The starting design is a 124-residue nanobody modelled against a peptidase C1A papain C-terminal domain-containing protein from Bdelloidea. It sits mainly on target loops, with CDR3 making most of the contact. All structures and binding outcomes here are computed, not measured.

Target sequence: MTQAAGLAFLVNRKTGSRHRINDVKLGKESSDLPKFSTVRRYTTQELPPSVDLREFMTPVEDQEQMGSCVANALAGAYEFLVKKNSGQHIDFSRLFIYYNARIQDGEQEDDLEDQGTYITSAIEALKKIGCCKEELHPYREAYVNHKPPQPCYLEAAKYRISEGMQLKIDLEEMKACLAQGYPFAFGLKIFESFAKAEENNRGRVPMPTDRDKSSDEEPGWHAMLAVGYSDLSECFIVRNSWGATWVSTVHRLLKF

Starting design: QVQLQESGGGLEQAGDSLRLSCAASGLIVSKVNMGWFRQAPGKEREFVAYIEGRSGDTYYTNSVKGRFTISRDNAKNTVYLQMNSLKPEDTAVYYCARARGIRPPRKLENVKYWGQGTQVTVSS

In silico complex, binder last:
């Protein structure tokens, strides 16, 4: 997995659509996070041929022009866990997560920029601070760099995660995580061909082309949420944050 | 207020060594991506080296690999560039840089704060 810089938007040349990218870093694998392998219950032979967690997913959201893909993915994951465990649909504040994750990254409160964040920083913020509901800190571009008001932090303290776990980049471990009922956030290097899923691929993300691989332009990084897999199609089911109207589908299929 | 203050530049002969320092205030060097760029007379400012904040991993431009070492002292909030086996083509103004957000400071557009620069001159 290679890191890339410089791209702020992915542009669909046919439609003119622009989608924010290069707004995530995974962070170095850290010994501080517990490893999923310690709680894995499935052997390779026991893995089901498919998993689909979409029943408990909340509605797909749109990050719009903000570099908040990490916050969108983790809000989706947390909303999933709450909905699965309690039946409640809580709409968590993506900008609250995004702000506090960037502070964990070492950004200055008085000179904050909309330049993305680390997945691990957002997990740390959800553990230490929690998250308020989006109605209390709404998703508006004018707020992207504003510190949430104190009532947001008081509410957030009621909604903290107990622990985040790290996954190896390993197909069987990733499937086991999904089979155990846990969606996972990930960063993906994406190319111009990724925009074609908007058009004619019926929700399947194409493999990188030879032009994509040989381009002198650095590829963009984007965070998403894995919510299932299918062995038949050899793909993961992923939730993106570019709105429900992006290719008329709610979720994408990414080849293994 | 973020400030980056370089020091340690000077006149050296080819083959000599020099250590540059960048004292930072208003930021924590262990949390952010810090780097060095240089600008020779009549040329564009170019990437030299950077250290990734969280991992401590280091990256170098090809012409300095094996000769230059970027490091940091987190207690002093200072980044260093150890420059060994100096060549006349290393003559430049050297700039300390702090990257924008999570970006690697390999390109000028990815730098948020610059120091004022320190001159390094290497005579043949």
């Amino acid at each position: 997995m290679t890191q890339a810089a410089g791209l702020a938007f992915l542009v669909n040349r046919k439609t003119g659509s622009r989608h924010r990218i290069n707004d995530v870093k995974l962070g170095k694998e850290s010994s501080d996070l517990p490893k999923f392998s310690t709680v894995r219950r499935y052997t390779t032979q026991e893995l089901p041929p498919s998993v689909d967690l979409r029943e408990f997913m909340t509605p797909v959201e749109d990050q719009e022009q903000m570099g908040s893909c990490v916050a969108n993915a983790l809000a989706g994951a947390y909303e999933f866990l709450v909905k699965k465990n309690s039946g409640q649909h809580i709409d968590f504040s993506r900008l609250f997560i995004y702000y506090n994750a960037r502070i964990q990254d070492g950004e200055q409160e008085d000179d904050l920029e909309d330049q993305g964040t680390y997945i691990t920083s957002a997990i740390e913020a959800l553990k230490k601070i929690g998250c308020c509901k989006e109605e209390l800190h709404p998703y508006r571009e004018a707020y992207v760099n504003h510190k949430p008001p104190q009532p947001c932090y008081l509410e957030a303290a009621k909604y903290r995660i107990s622990e985040g776990m790290q996954l190896k980049i390993d197909l069987e471990e990733m499937k086991a995580c999904l089979a155990q009922g846990y969606p996972f956030a990930f960063g993906l290097k994406i190319f111009e061909s990724f925009a074609k899923a908007e058009e004619n691929n019926r929700g399947r993300v194409p493999m990188p082309t030879d032009r994509d691989k040989s381009s002198d332009e650095e590829p963009g990084w984007h965070a998403m949420l894995a919510v299932g897999y299918s062995d038949l199609s050899e793909c993961f089911i992923v939730r993106n944050s570019w709105g429900a109207t992006w290719v008329s589908t709610v979720h994408r299929l990414l080849k293994f | 207020q973020v400030q980056l203050q370089e020091s340690g530049g000077g006149l050296e002969q080819a083959g000599d060594s020099l250590r540059l320092s960048c004292a930072a205030s208003g930021l924590i060097v262990s949390k952010v991506n810090m780097g060095w760029f240089r600008q020779a007379p009549g040329k564009e400012r170019e990437f030299v080296a950077y250290i990734e904040g969280r991992s401590g991993d280091t990256y170098y431009t090809n012409s300095v690999k094996g000769r230059f070492t970027i490091s940091r002292d987190n207690a002093k909030n200072t980044v260093y560039l150890q420059m060994n086996s100096l060549k006349p083509e290393d003559t430049a103004v050297y700039y300390c840089a702090r990257a924008r957000g999570i970006r690697p400071p390999r390109k000028l557009e990815n730098v948020k704060y610059w120091g004022q620069g320190t001159q390094v001159t290497v005579s043949s």

Numbering runs sequentially along each chain, without an antibody scheme, and residues are the binder's unless marked as the target's. I102 nestles against target V24, K25 and G116 to Y118. R98 and K112 form salt bridges with target E107, and R100 with target E113. In CDR2, E52, R54 and D57 pair with target K25, D105 and K28, respectively.

Each step makes replacements in the best design so far, called the template.

## Step 1: P104S and L108P

Q: Do P104S and L108P give better affinity than the starting design has?

A: Yes, better predicted affinity, and both enter the template. Neither CDR3 position had a steady target contact. Now S104, with a hydroxyl that proline lacks, hydrogen-bonds to target K25. P108 still has no lasting contact but might stiffen the loop, so either replacement could be responsible.

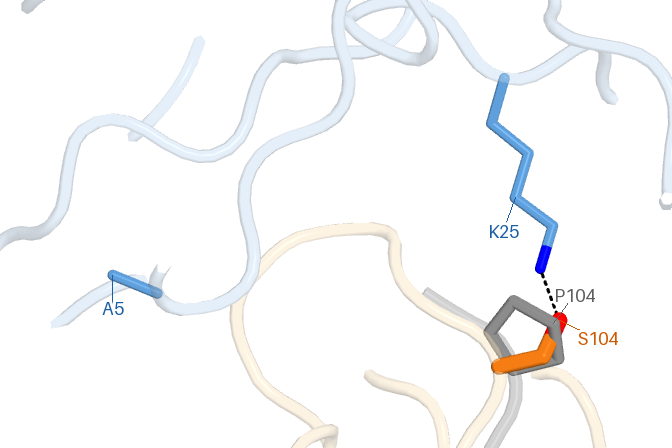
P104S near target A5 and K25, with the old side chain gray, the new one orange and target residues blue. Throughout, dashed lines are the polar contacts of just the one model drawn; the text counts only contacts that most of the models share.

## Step 2: N33G and K112N

Q: Would swapping the template for the N33G, K112N variant improve our hit?

A: No, a large predicted setback, with no reliable placement on the target. N33 in CDR1 only grazes target K25 and Y118, whereas K112 in CDR3 engages target E107, D111 and E113. Removing its positive charge from that acidic patch is a plausible cause.

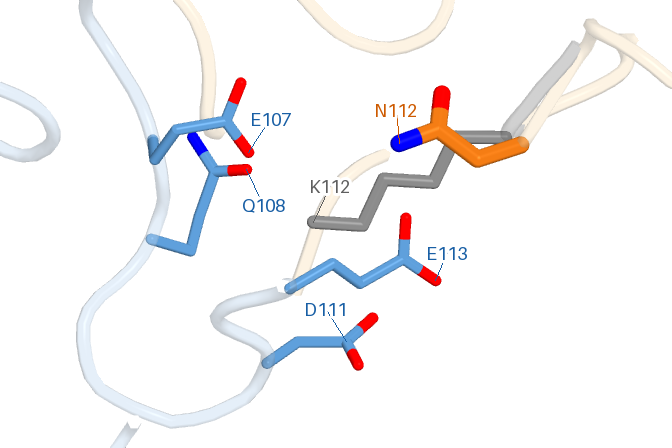
K112N overlaid on the template's pose, near target E107, D111 and E113.

## Step 3: S55A and K112L

Q: How would you describe the impact of S55A and K112L on binding?

A: Strongly negative, the prediction suggests, and the binding position becomes uncertain. S55 in CDR2 merely brushes target K28. Leucine offers hydrocarbon packing but cannot replace the salt bridge from K112 to target E107, which again points toward lost charge.

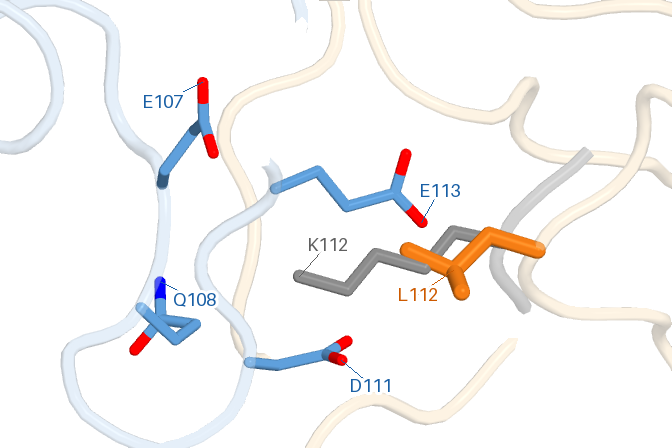
K112L beside target E107, Q108, D111 and E113.

## Step 4: R98K and Y113H

Q: Do R98K and Y113H give better affinity than the template has?

A: Yes, better computed affinity, and both CDR3 replacements carry forward. K98 keeps the salt bridge to target E107, though not arginine's hydrogen bond to target G106. The smaller H113 ring retains a hydrogen bond to target D111 and also rests against it, while R100 gains packing with target Q115. Closer fit may outweigh the lost contacts of V2 and G26 with target Q108, and G101's lost hydrogen bond to target E107.

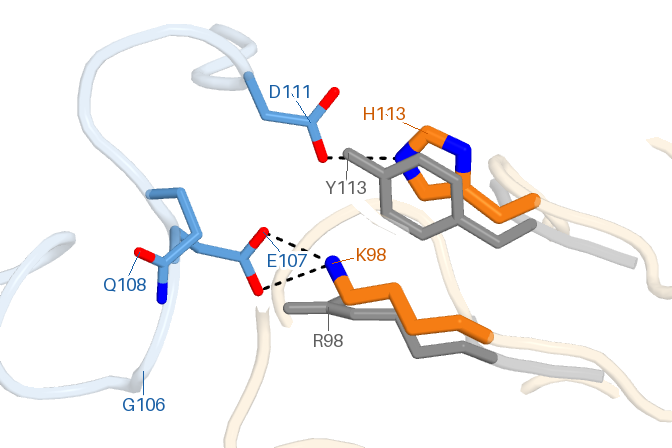
R98K and Y113H with target G106, E107, Q108 and D111.

## Step 5: G101A and E109L

Q: Would adopting G101A and E109L improve our hit?

A: No, a predicted setback. Within CDR3, the new methyl of A101 meets target Q115 while R100 loses its packing there, suggesting competition for space. L109 gives up glutamate's faint contact with target G6.

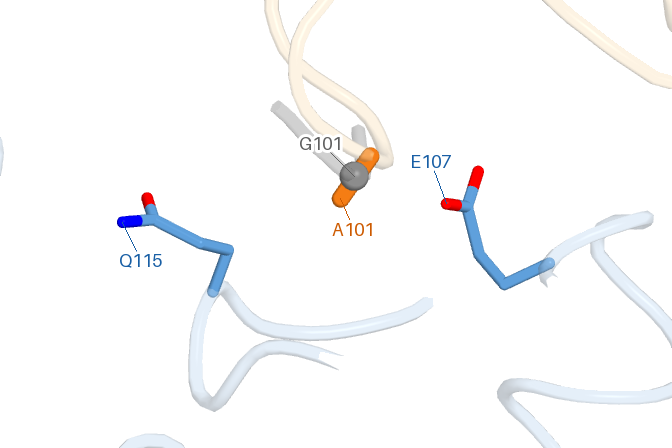
G101A near target E107 and Q115.

## Step 6: R54G and S55D

Q: What impact do R54G and S55D have on binding?

A: Positive, by prediction, so both CDR2 replacements join the template. R54, by now bonded to target T120, S121 and E124, loses those links, and G54 and D55 only skim target K28 and E29. Local contacts therefore do not explain the gain. The binder may settle differently: K31's backbone now hydrogen-bonds to target K28, and I102 reaches target D23, although R103 approaches the like-charged target R20.

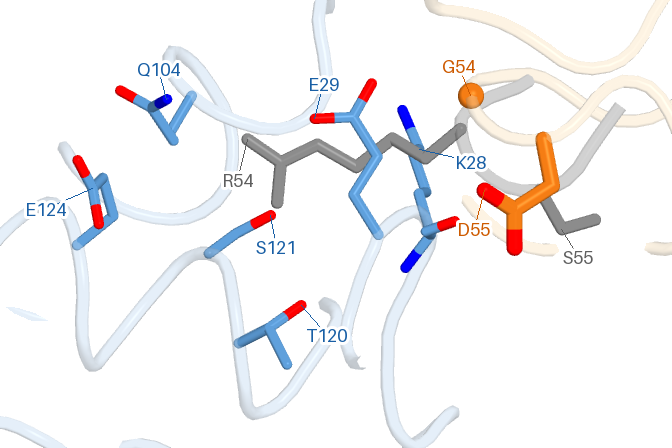
R54G and S55D with target K28, E29, T120, S121 and E124.

## Step 7: K31L and N33T

Q: Do K31L and N33T raise affinity above the template's?

A: No, modelled affinity is poorer. In CDR1, L31 still touches target G106 but loses the backbone hydrogen bond to target K28, while T33 only grazes target Y118. K112 regains a salt bridge to target E107, apparently too little to offset losing R103's bridge to target D23 and H113's hydrogen bond to target D111.

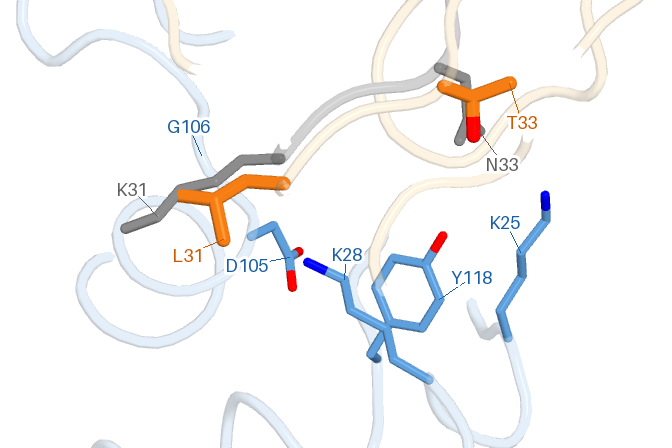
K31L and N33T near target K25, K28, G106 and Y118.

## Step 8: G101Y and K112Y

Q: Would trading the template for the G101Y, K112Y variant be an improvement?

A: No, a large computed setback, without a dependable bound structure. Tyrosine cannot form K112's salt bridge, now made with target D111. At 101, its ring may also crowd the loop near target E107 and Q115.

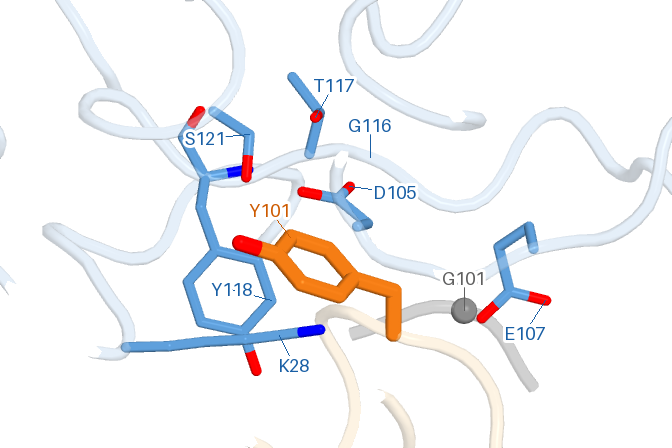
G101Y overlaid on the template's pose, near target D105, E107 and G116 to Y118.

## Step 9: N33Y and G53E

Q: How do N33Y and G53E affect binding?

A: Very negatively, in the prediction, which yields no trustworthy pose. N33 lightly touches target K25 and Y118, and G53 in CDR2 skims target K28. Such slight contacts explain little, though both larger side chains may lack room.

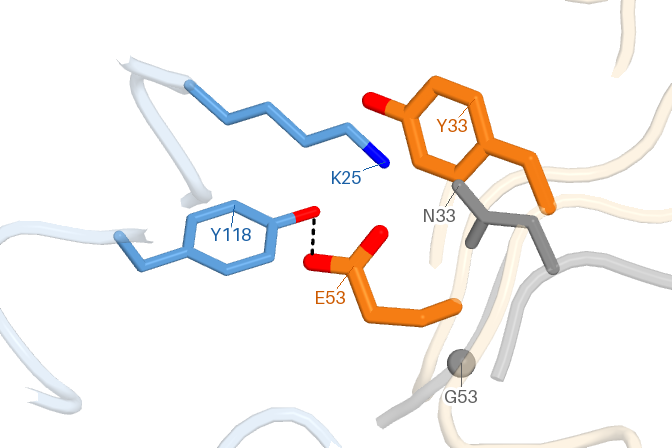
N33Y and G53E with target K25 and Y118.

## Step 10: G101S and S104I

Q: Do G101S and S104I give this binder better affinity?

A: No, far poorer predicted affinity. S101 contacts target Q115 and hydrogen-bonds to the backbone of target G116, but R100 again loses its packing on target Q115. Nonpolar I104 drops serine's hydrogen bond to target K25, and I102's backbone bond to that lysine also disappears. These losses probably outweigh the new contacts.

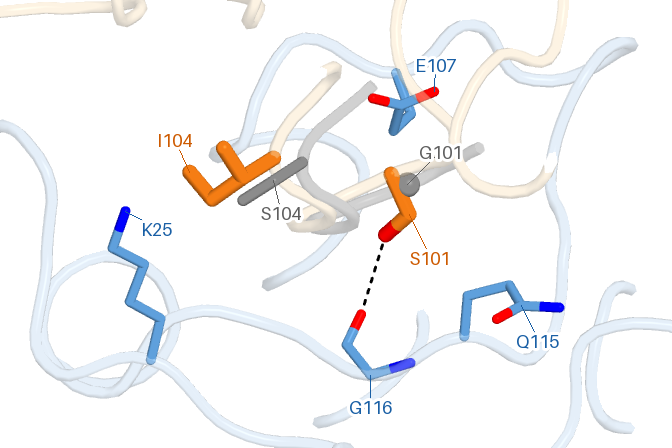
G101S and S104I near target K25, E107, Q115 and G116.

## Step 11: G53D and R100E

Q: Would switching to the G53D, R100E variant improve our hit?

A: No, a severe setback is predicted, and the binder finds no convincing seat. R100 lies against target A5, E113 and Q115, so reversing its charge likely turns the salt bridge with target E113 into repulsion. Added bulk at 53 may contribute too.

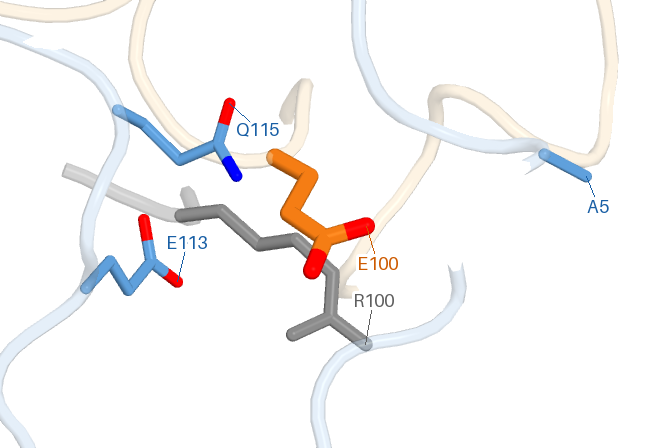
R100E beside target A5, E113 and Q115.

## Step 12: G54A and R103N

Q: How would you describe the impact of G54A and R103N?

A: Negative, as modelled. Short, neutral N103 keeps a hydrogen bond to target Q115 but loses arginine's salt bridge to target D23 and its bond to the backbone of target N22. K31's bond to target K28 also goes. Removing the charge near target R20 and adding A54 and E52 contacts with target Y118 seem insufficient compensation.

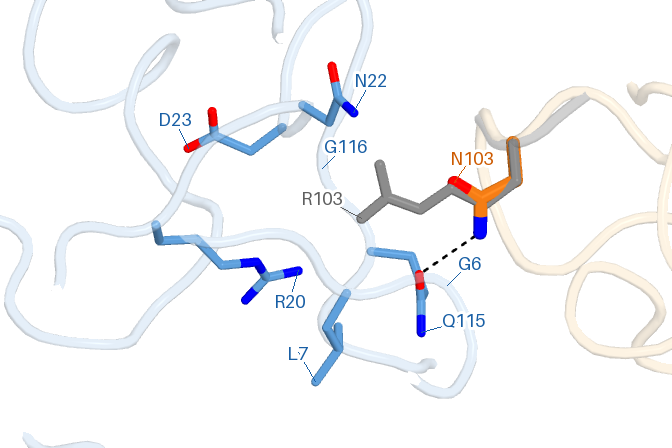
R103N with target R20, N22, D23 and Q115.

## Step 13: K31R and G101T

Q: Do K31R and G101T give better affinity than the template has?

A: No, much poorer computed affinity, with the complex left uncertain. Arginine preserves the charge at 31 but is bulkier beside target G106. Branched threonine may restrict a loop shape that glycine allows, consistent with the earlier replacements at 101.

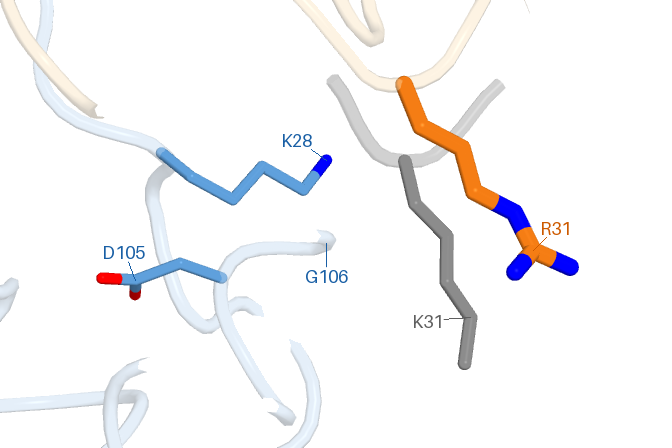
K31R near target K28, D105 and G106.

## Step 14: G101F and I102L

Q: Would the G101F, I102L variant improve on the template?

A: No, a major predicted setback, with no credible binding arrangement. I102 fits against two target stretches, D23 to K25 and G116 to Y118. Leucine branches differently and may fit poorly, but the large ring at 101 could account for the result alone.

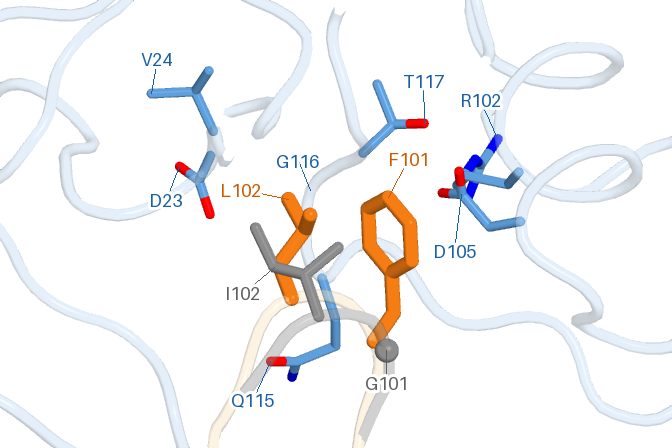
G101F and I102L overlaid on the template's pose, near target D23, V24 and Q115 to T117.

## Step 15: K31R and I102Y

Q: What is the impact of K31R and I102Y on binding?

A: Strongly negative, by computation, and no reliable pose emerges. Tyrosine may be too large for isoleucine's place between the target loops. However, K31R also appears in step 13 and could contribute to both outcomes.

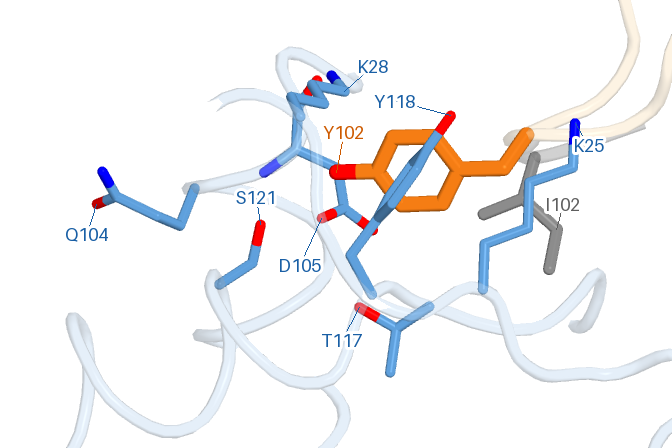
I102Y overlaid on the template's pose, near target K25, K28, T117 and Y118.

## Step 16: N33E and G54A

Q: Do N33E and G54A improve affinity over the template?

A: No, poorer affinity is expected. E33 gains a salt bridge to target K25 and a hydrogen bond to target Y118, which A54 also touches. Yet K31's bond to target K28 and H113's packing on target D111 vanish, just as in step 12. That casts suspicion on the shared G54A without isolating it.

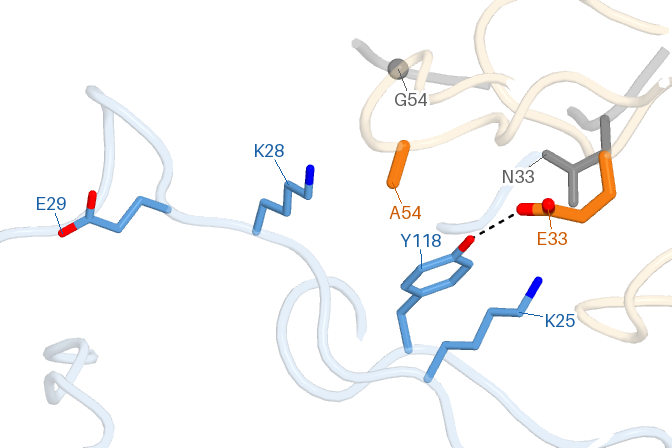
N33E and G54A with target K25, K28, E29 and Y118.

## What the predictions favor

The best design comes from step 6 and carries R54G, S55D, R98K, P104S, L108P and Y113H. Its predicted binding is far better than the starting design's, and its interface is modelled with confidence.

Final design: QVQLQESGGGLEQAGDSLRLSCAASGLIVSKVNMGWFRQAPGKEREFVAYIEGGDGDTYYTNSVKGRFTISRDNAKNTVYLQMNSLKPEDTAVYYCAKARGIRSPRKPENVKHWGQGTQVTVSS

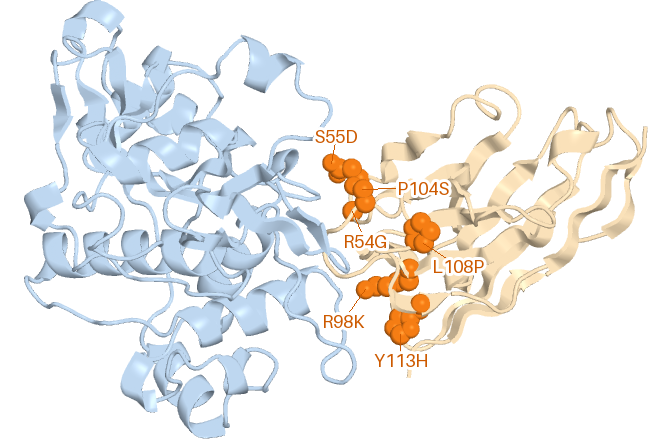
The final complex, with the target pale blue, the binder pale orange and side chains that differ from the start as orange spheres.

The predictions favor a positively charged CDR3 facing the target's acidic loops: K98 at target E107, R100 at target E113, R103 at target D23 and K112 at target D111. Compact, hydrophobic I102 spans two target loops, while polar S104 and H113 hydrogen-bond to target K25 and D111, respectively. In CDR1, K31 and V32 rest on target G106, and K31's backbone holds target K28.

Because replacements come in pairs, rules for single positions remain inferences. The predictions favor keeping glycine at 53, 54 and especially 101, along with K31 and N33. They argue against removing positive charge at 100, 103 or 112, reshaping I102, or gaining a local contact at the expense of established ones nearby.